User: The target is a type II toxin-antitoxin system RelE/ParE family toxin: MGYTVNKSLRFECDYGDILAYLVDDLKSPRSALALINEMDRVIDFLETTPFANSVSTKPTLAKNEYREMTVKSYVVVYRVQESIVHLVRMFHQTQRYERFVMEWER

The starting nanobody, numbered sequentially along the chain, is: QWQLVESGGGLVQAGGSLRLSCTASGFTFSTYRMGWYRQTAGNEREWVAFILPNGILIYADSVKGRFTISRDNAKNTVYLQMNSLKPEDTAVYYCAAGKHKRRLTLNGGDGYWGQGTPVTVSS

The predicted pose of the binder on its target:
């Protein structure tokens, strides 16, 4: 029993941008390494228990069954389809990120 | 069986350069993050540099601007180009490989590890 974690291209860009910011702008390779290690733990967890987190309480995200997982100061937005966990986006927890996951009128 | 084999260590004068190589086998190299660590006698292993599968390079402050990590996925090899060497760079240098089930930490972790290649920088 297990799931395959698939990182979308957009997630990879988000994650890479965050790591580059930590290293290049904040001059904190220790924080970047800590984030890498915590992300590894989260991916291992998602391979076995992707439904332990409920769907997002944010209406825009909940409508499409997106789930959220906190990784340090960041939020990973993901969705489970069949036996695949799709990592979709990654944001800082203080961002108003629900608009950036999907387009929405209004 | 997996294997990591370091080479390129040796004795060099301060201000000099060395290039370390680490050749991997027994795992899908292109999907692993690769790193270099170093250890002096009586101290914990110290992280030096990482190169991620997506190309991001991360350096310890003590080596930034002097050392360059790179990888060649076709040769299953990671390199550490060490320039402007100082006596305090003297250590045994270890190649390491990691991913989510084989974590690398600042001081080590349960990833794949080479046996080390000694580097001595004389003053």
């Amino acid at each position: 029993m297990g799931y395959t974690v698939n990182k979308s291209l957009r997630f990879e860009c988000d994650y890479g941008d965050i790591l580059a910011y930590l290293v290049d702008d904040l001059k904190s390779p220790r924080s970047a390494l800590a984030l890498i290690n915590e992300m590894d733990r989260v991916i291992d967890f998602l391979e076995t228990t992707p439904f332990a987190n409920s769907v997002s309480t944010k209406p825009t995200l909940a409508k499409n069954e997106y789930r959220e997982m906190t990784v340090k100061s960041y939020v990973v937005v993901y969705r489970v389809q069949e036996s695949i966990v799709h990592l979709v986006r990654m944001f800082h927890q203080t961002q108003r990120y629900e608009r950036f996951v999907m387009e929405w009128e209004r | 069986q997996w294997q990591l084999v370091e080479s390129g260590g040796g004795l060099v004068q301060a201000g000099g350069s060395l290039r370390l190589s680490c050749t991997a086998s027994g795992f899908t190299f292109s999907t692993y993050r690769m790193g270099w660590y170093r250890q002096t006698a009586g101290n914990e292993r110290e992280w030096v540099a990482f190169i991620l599968p997506n190309g991001i390079l991360i350096y310890a402050d003590s080596v930034k601007g002097r050392f360059t990590i790179s990888r060649d996925n076709a040769k299953n090899t990671v390199y550490l180009q060490m320039n402007s060497l100082k006596p305090e760079d003297t250590a045994v240098y270890y190649c390491a490989a990691g991913k989510h089930k084989r974590r690398l930490t600042l001081n080590g972790g349960d990833g794949y590890w080479g046996q080390g290649t000694p580097v001595t920088v004389s003053s």

All structures and effects on binding here are computed predictions, not measurements.

Does I56L make this binder stickier to the target?

Expert: Yes, it is predicted to be stickier. In the binder's CDR2, Ile56 rests against Gly16 and Leu19 of a target helix. Leucine keeps the Leu19 contact and trades Gly16 for Ala20. Both side chains are hydrophobic, so the gain probably comes from shape. This variant becomes the template for the next step.

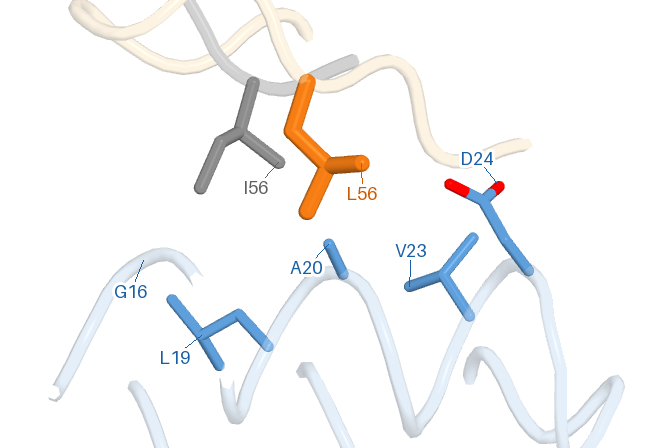
I56L near target Gly16, Leu19, Ala20 and Val23, with the old side chain gray, the new one orange and target residues blue. Here and below, any dashes link polar atoms that lie close in one sampled model; the text counts only contacts that most of the models share.

User: Does L106E strengthen or weaken the complex?

Expert: It strengthens the modelled complex. In CDR3, Leu106 lies against target Leu33, whereas glutamate forms a salt bridge with target Arg30. Pairing that charge seems worth more than the hydrophobic contact it replaces. The change joins the template.

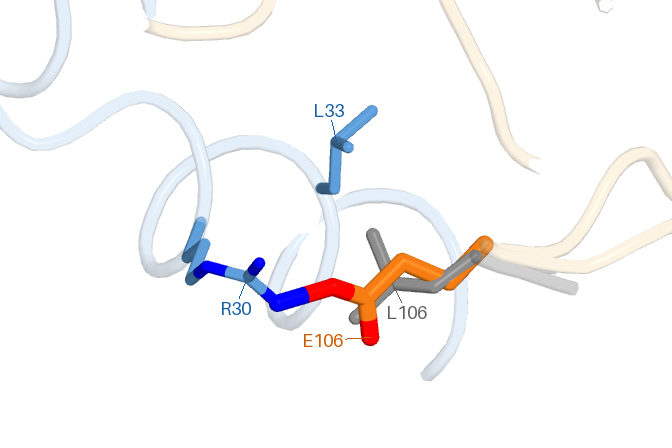
L106E beside target Arg30 and Leu33.

User: Is the binder worse than the template after H100R?

Expert: No, it is predicted to bind better. His100 in CDR3 touches target Asp40, Ile43 and Glu47, hydrogen bonding to the last. Arginine still meets Asp40 and Ile43 and makes salt bridges to Asp44 and Glu47, so its long, positive side chain appears to suit this acidic helix. Binder Ile58 also gains contact with target Leu33. H100R is carried forward.

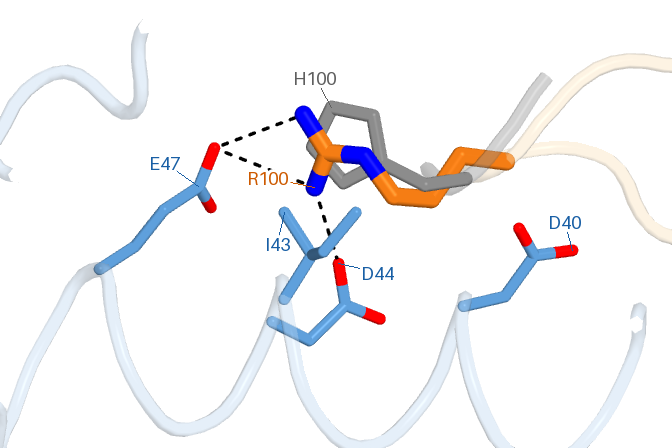
H100R among target Asp40, Ile43, Asp44 and Glu47.

User: With Y59L, would the binder hold on more firmly?

Expert: No, it is expected to hold about as firmly as before. Tyrosine and leucine at this CDR2 position both only graze target Pro29, presumably leaving little to gain or lose. The template keeps Tyr59.

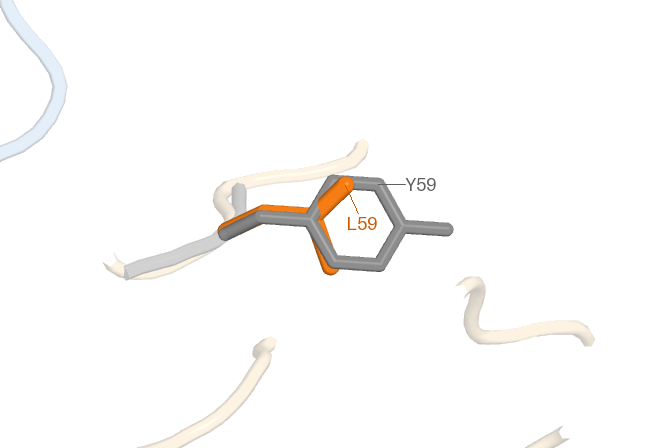
Y59L, with no target residue close enough to be drawn.

User: Would the R33T variant outcompete the template?

Expert: No, it is predicted to lose by a wide margin. Arg33 in CDR1 forms a salt bridge with target Asp40, while the short, neutral threonine makes no lasting contact. Binder Leu52 also loses target Ile36, and binder Arg103 stops lying against target Arg41. Arg33 stays.

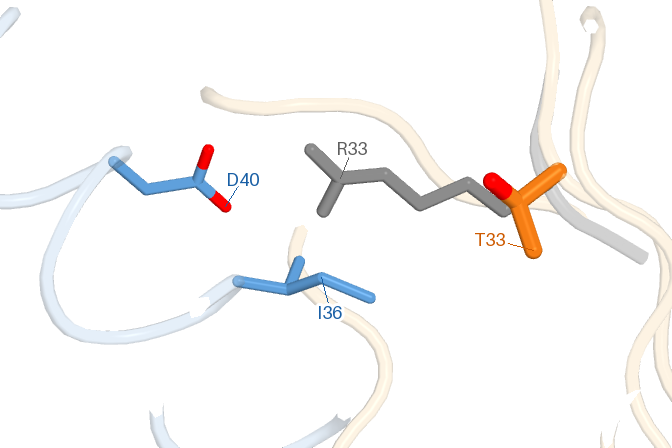
R33T near target Ile36 and Asp40.

User: Estimate whether R103F improves, impairs or maintains binding.

Expert: It impairs predicted binding. Arg103 in CDR3 lies along target Asp40 and Arg41 and pairs with Asp44. Phenylalanine keeps only Asp40, and binder Lys101 loses its own bridge to Asp44. Those losses apparently outweigh both the removal of a like charge near Arg41 and new packing of binder Arg33 and Arg100 against target Ile36 and Asp44, respectively. The change is dropped.

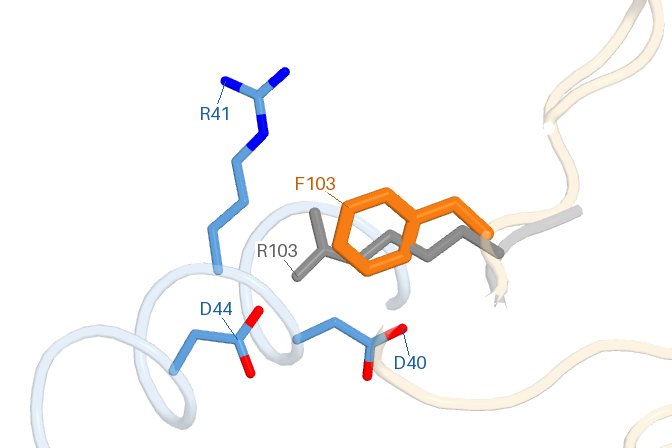
R103F beside target Asp40, Arg41 and Asp44.

User: Does F50G make the binder stickier?

Expert: No, far less sticky, by the prediction. Phe50 in CDR2 sits against target Leu33. With glycine, the binder cannot be placed reliably on the target, so its contacts are unknown. Removing the ring plausibly hollows out a hydrophobic patch. Phe50 remains.

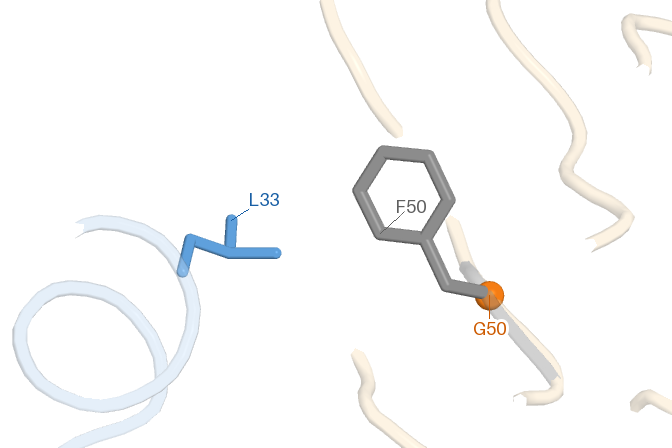
F50G near target Leu33, with the variant laid onto the template's pose.

User: Does R100L strengthen or weaken the complex?

Expert: It greatly weakens the predicted complex. Leucine cannot replace this CDR3 arginine's salt bridges to target Asp44 and Glu47, and no trustworthy binding arrangement emerges. A purely hydrophobic side chain seems poorly suited to these acids, even with target Ile43 nearby. The template is unchanged.

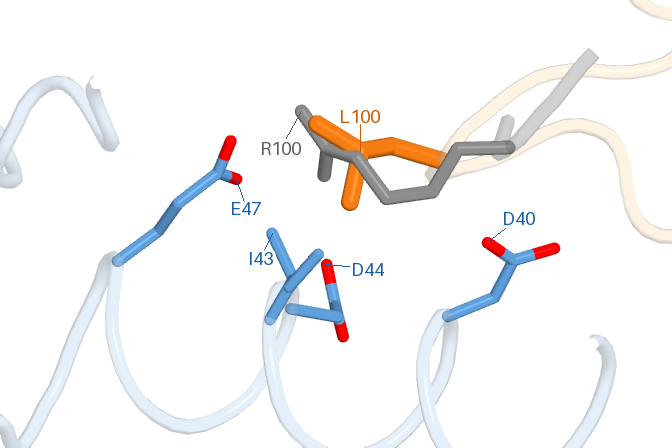
R100L with target Asp40, Ile43, Asp44 and Glu47.

User: Is the binder worse after E106D?

Expert: Yes, it is computed to bind far worse. Like glutamate, aspartate at this CDR3 position pairs with target Arg30. Elsewhere, binder Leu56, Ile58 and Arg103 lose their packing against target Val23, Leu33 and Arg41, respectively, while binder Arg33 gains target Ile36. Perhaps the shorter acid keeps its bridge only by shifting the binder. Glu106 stays.

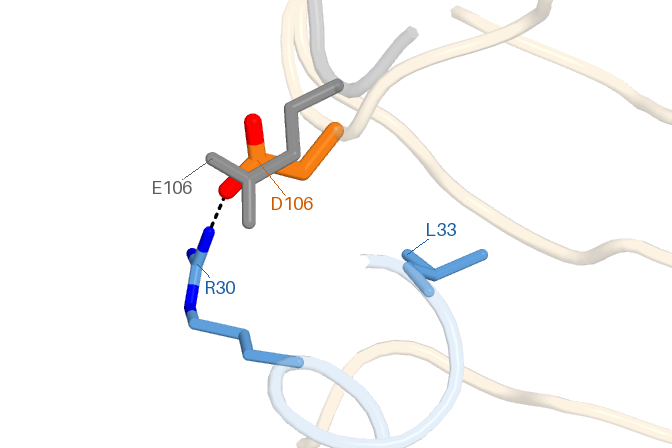
E106D beside target Arg30 and Leu33.

User: Would N54V give the binder a firmer hold?

Expert: No, the predicted hold is much looser. Asn54 in CDR2 just brushes target Gly16. Valine has no stable contact, and nearby binder Leu56 loses target Val23. These small differences do not explain so large a drop, though valine might distort the loop. The template retains Asn54.

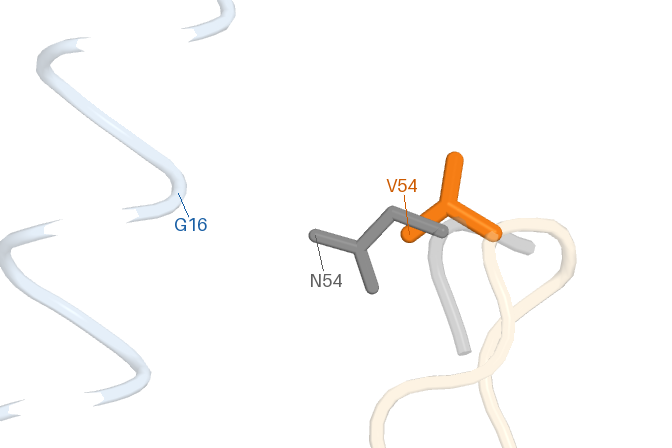
N54V near target Gly16.

User: Would the I58V variant outcompete the template?

Expert: No, it is expected to lose heavily. Ile58 in CDR2 spans target Val23, Pro29 and Leu33. Valine, one carbon smaller, keeps Pro29 and Leu33 but misses Val23, suggesting that this hydrophobic patch needs to be filled fully. Ile58 is kept.

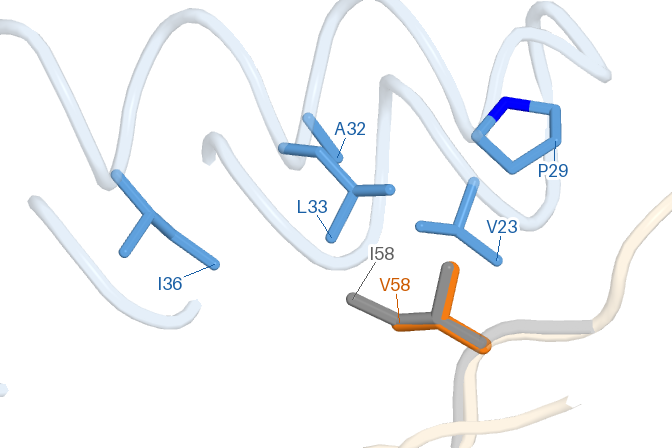
I58V among target Val23, Pro29, Ala32, Leu33 and Ile36.

User: Is R100N likely to improve, impair or maintain binding?

Expert: It is predicted to impair it severely. The template's CDR3 arginine reaches target Asp44 and Glu47, but with asparagine the binder's placement becomes uncertain. Asparagine can hydrogen bond, yet it is neutral and probably too short to serve here. The change is not kept.

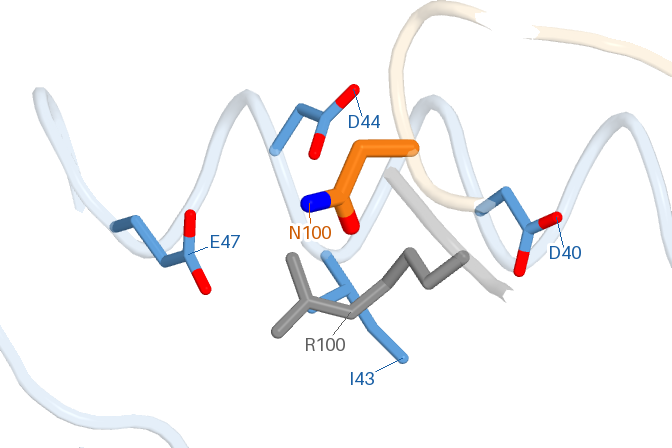
R100N with target Asp40, Ile43, Asp44 and Glu47.

User: Does R100K make the binder stickier?

Expert: No, it is modelled as far less sticky. Lysine preserves the charge that pairs with target Asp44 and Glu47, yet yields no dependable complex. Charge alone therefore seems insufficient. Arginine's flat, hydrogen-bonding tip may be what matters, a feature the original histidine ring partly shares. Arg100 stays.

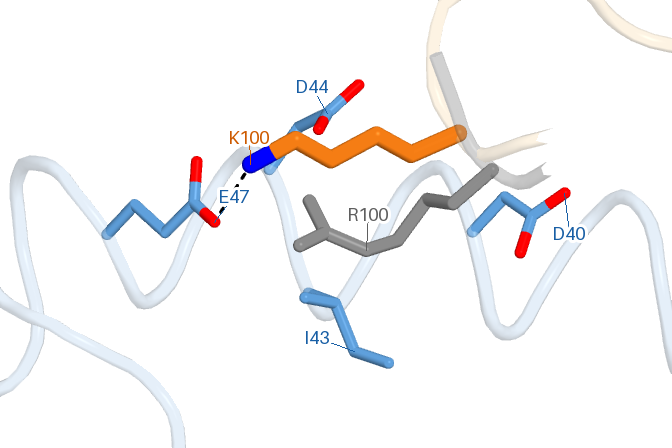
R100K with target Asp40, Ile43, Asp44 and Glu47.

User: Does R33L strengthen or weaken the complex?

Expert: It weakens it sharply in the prediction. Leucine cannot form the CDR1 salt bridge to target Asp40, and where the binder sits is left unresolved. Together with the threonine result, this suggests the position needs a long, positive side chain. The template keeps Arg33.

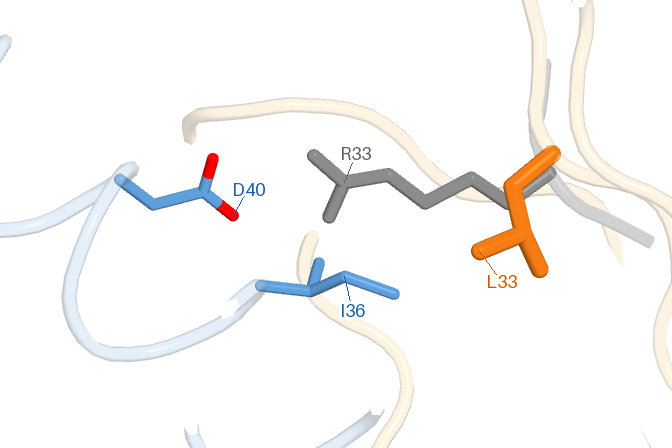
R33L near target Ile36 and Asp40.

User: Is the binder worse than the template after L52Y?

Expert: Yes, predicted binding is much worse. Both leucine and tyrosine at this CDR2 position touch target Ile36. Binder Leu56 loses target Ala20, while binder Arg103's charge is no longer close to target Arg41. The contacts do not account for the size of the loss, although the larger ring may crowd the site. Leu52 remains.

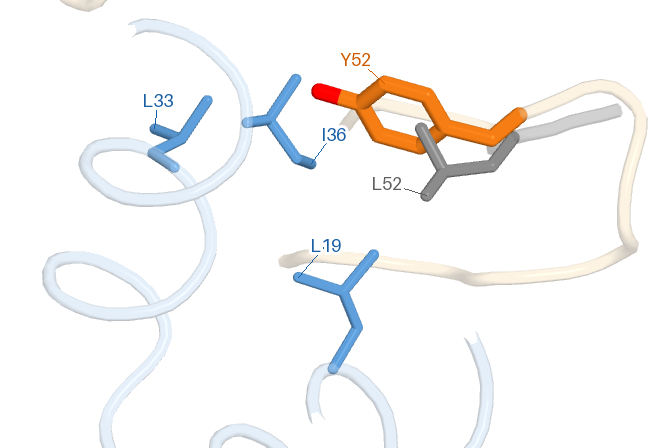
L52Y beside target Leu19, Leu33 and Ile36.

User: With L52R, would the binder hold on more firmly?

Expert: No, it is expected to hold far less firmly. Arginine gives up leucine's contact with target Ile36 and leans on Leu19 instead. Binder Leu56 and Ile58 also lose target Val23 and Leu33, respectively. As with tyrosine, a larger, more polar side chain seems to disturb the hydrophobic fit. The template stays as it is.

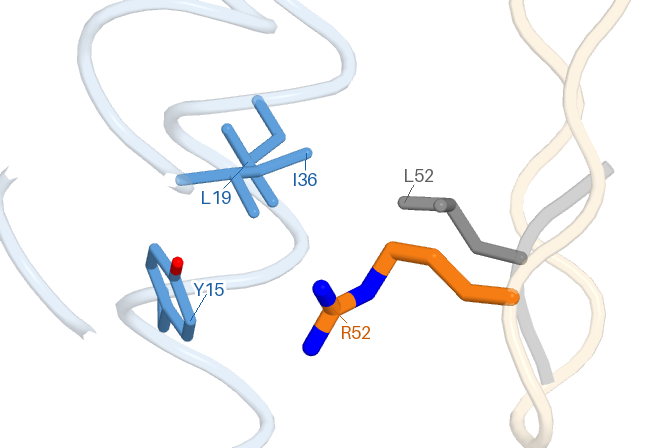
L52R beside target Tyr15, Leu19 and Ile36.

User: Which design comes out best overall?

Expert: The I56L/L106E/H100R variant, which is predicted to bind far better than the start and has a confidently modelled interface: QWQLVESGGGLVQAGGSLRLSCTASGFTFSTYRMGWYRQTAGNEREWVAFILPNGLLIYADSVKGRFTISRDNAKNTVYLQMNSLKPEDTAVYYCAAGKRKRRLTENGGDGYWGQGTPVTVSS

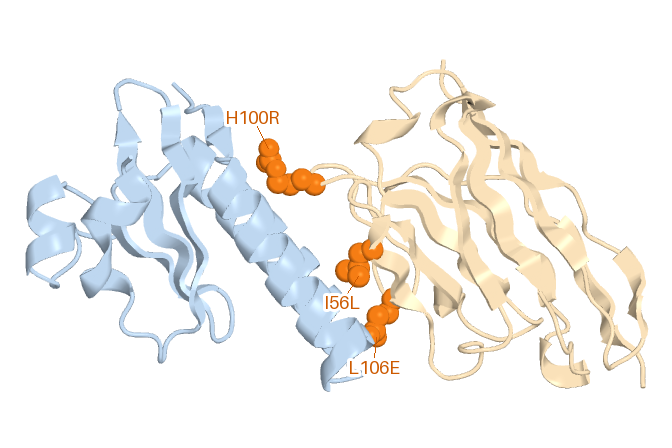
The whole final complex, with the target pale blue, the binder pale orange and the I56L/L106E/H100R side chains as orange spheres.

User: What does this target want from a binder?

Expert: The predictions favor a closely fitted hydrophobic patch flanked by salt bridges. Binder Phe50, Leu52, Leu56 and Ile58, with framework Trp47, cover target Leu19, Ala20, Val23, Pro29, Leu33 and Ile36. The target's acidic helix face calls for positive partners: binder Arg33 for Asp40, Arg100 and Lys101 for Asp44 and Glu47, and Arg103 for Asp44. Target Arg30 is best served by glutamate at binder position 106.

On the binder, the predictions disfavor shrinking positions 50 or 58, putting larger, more polar residues at 52, placing valine at 54, and giving up arginine at 33, 100 or 103. Position 59 tolerates leucine. Matching charge is not enough, since both lysine at 100 and aspartate at 106 sharply lower predicted binding, so reach and shape appear to matter too.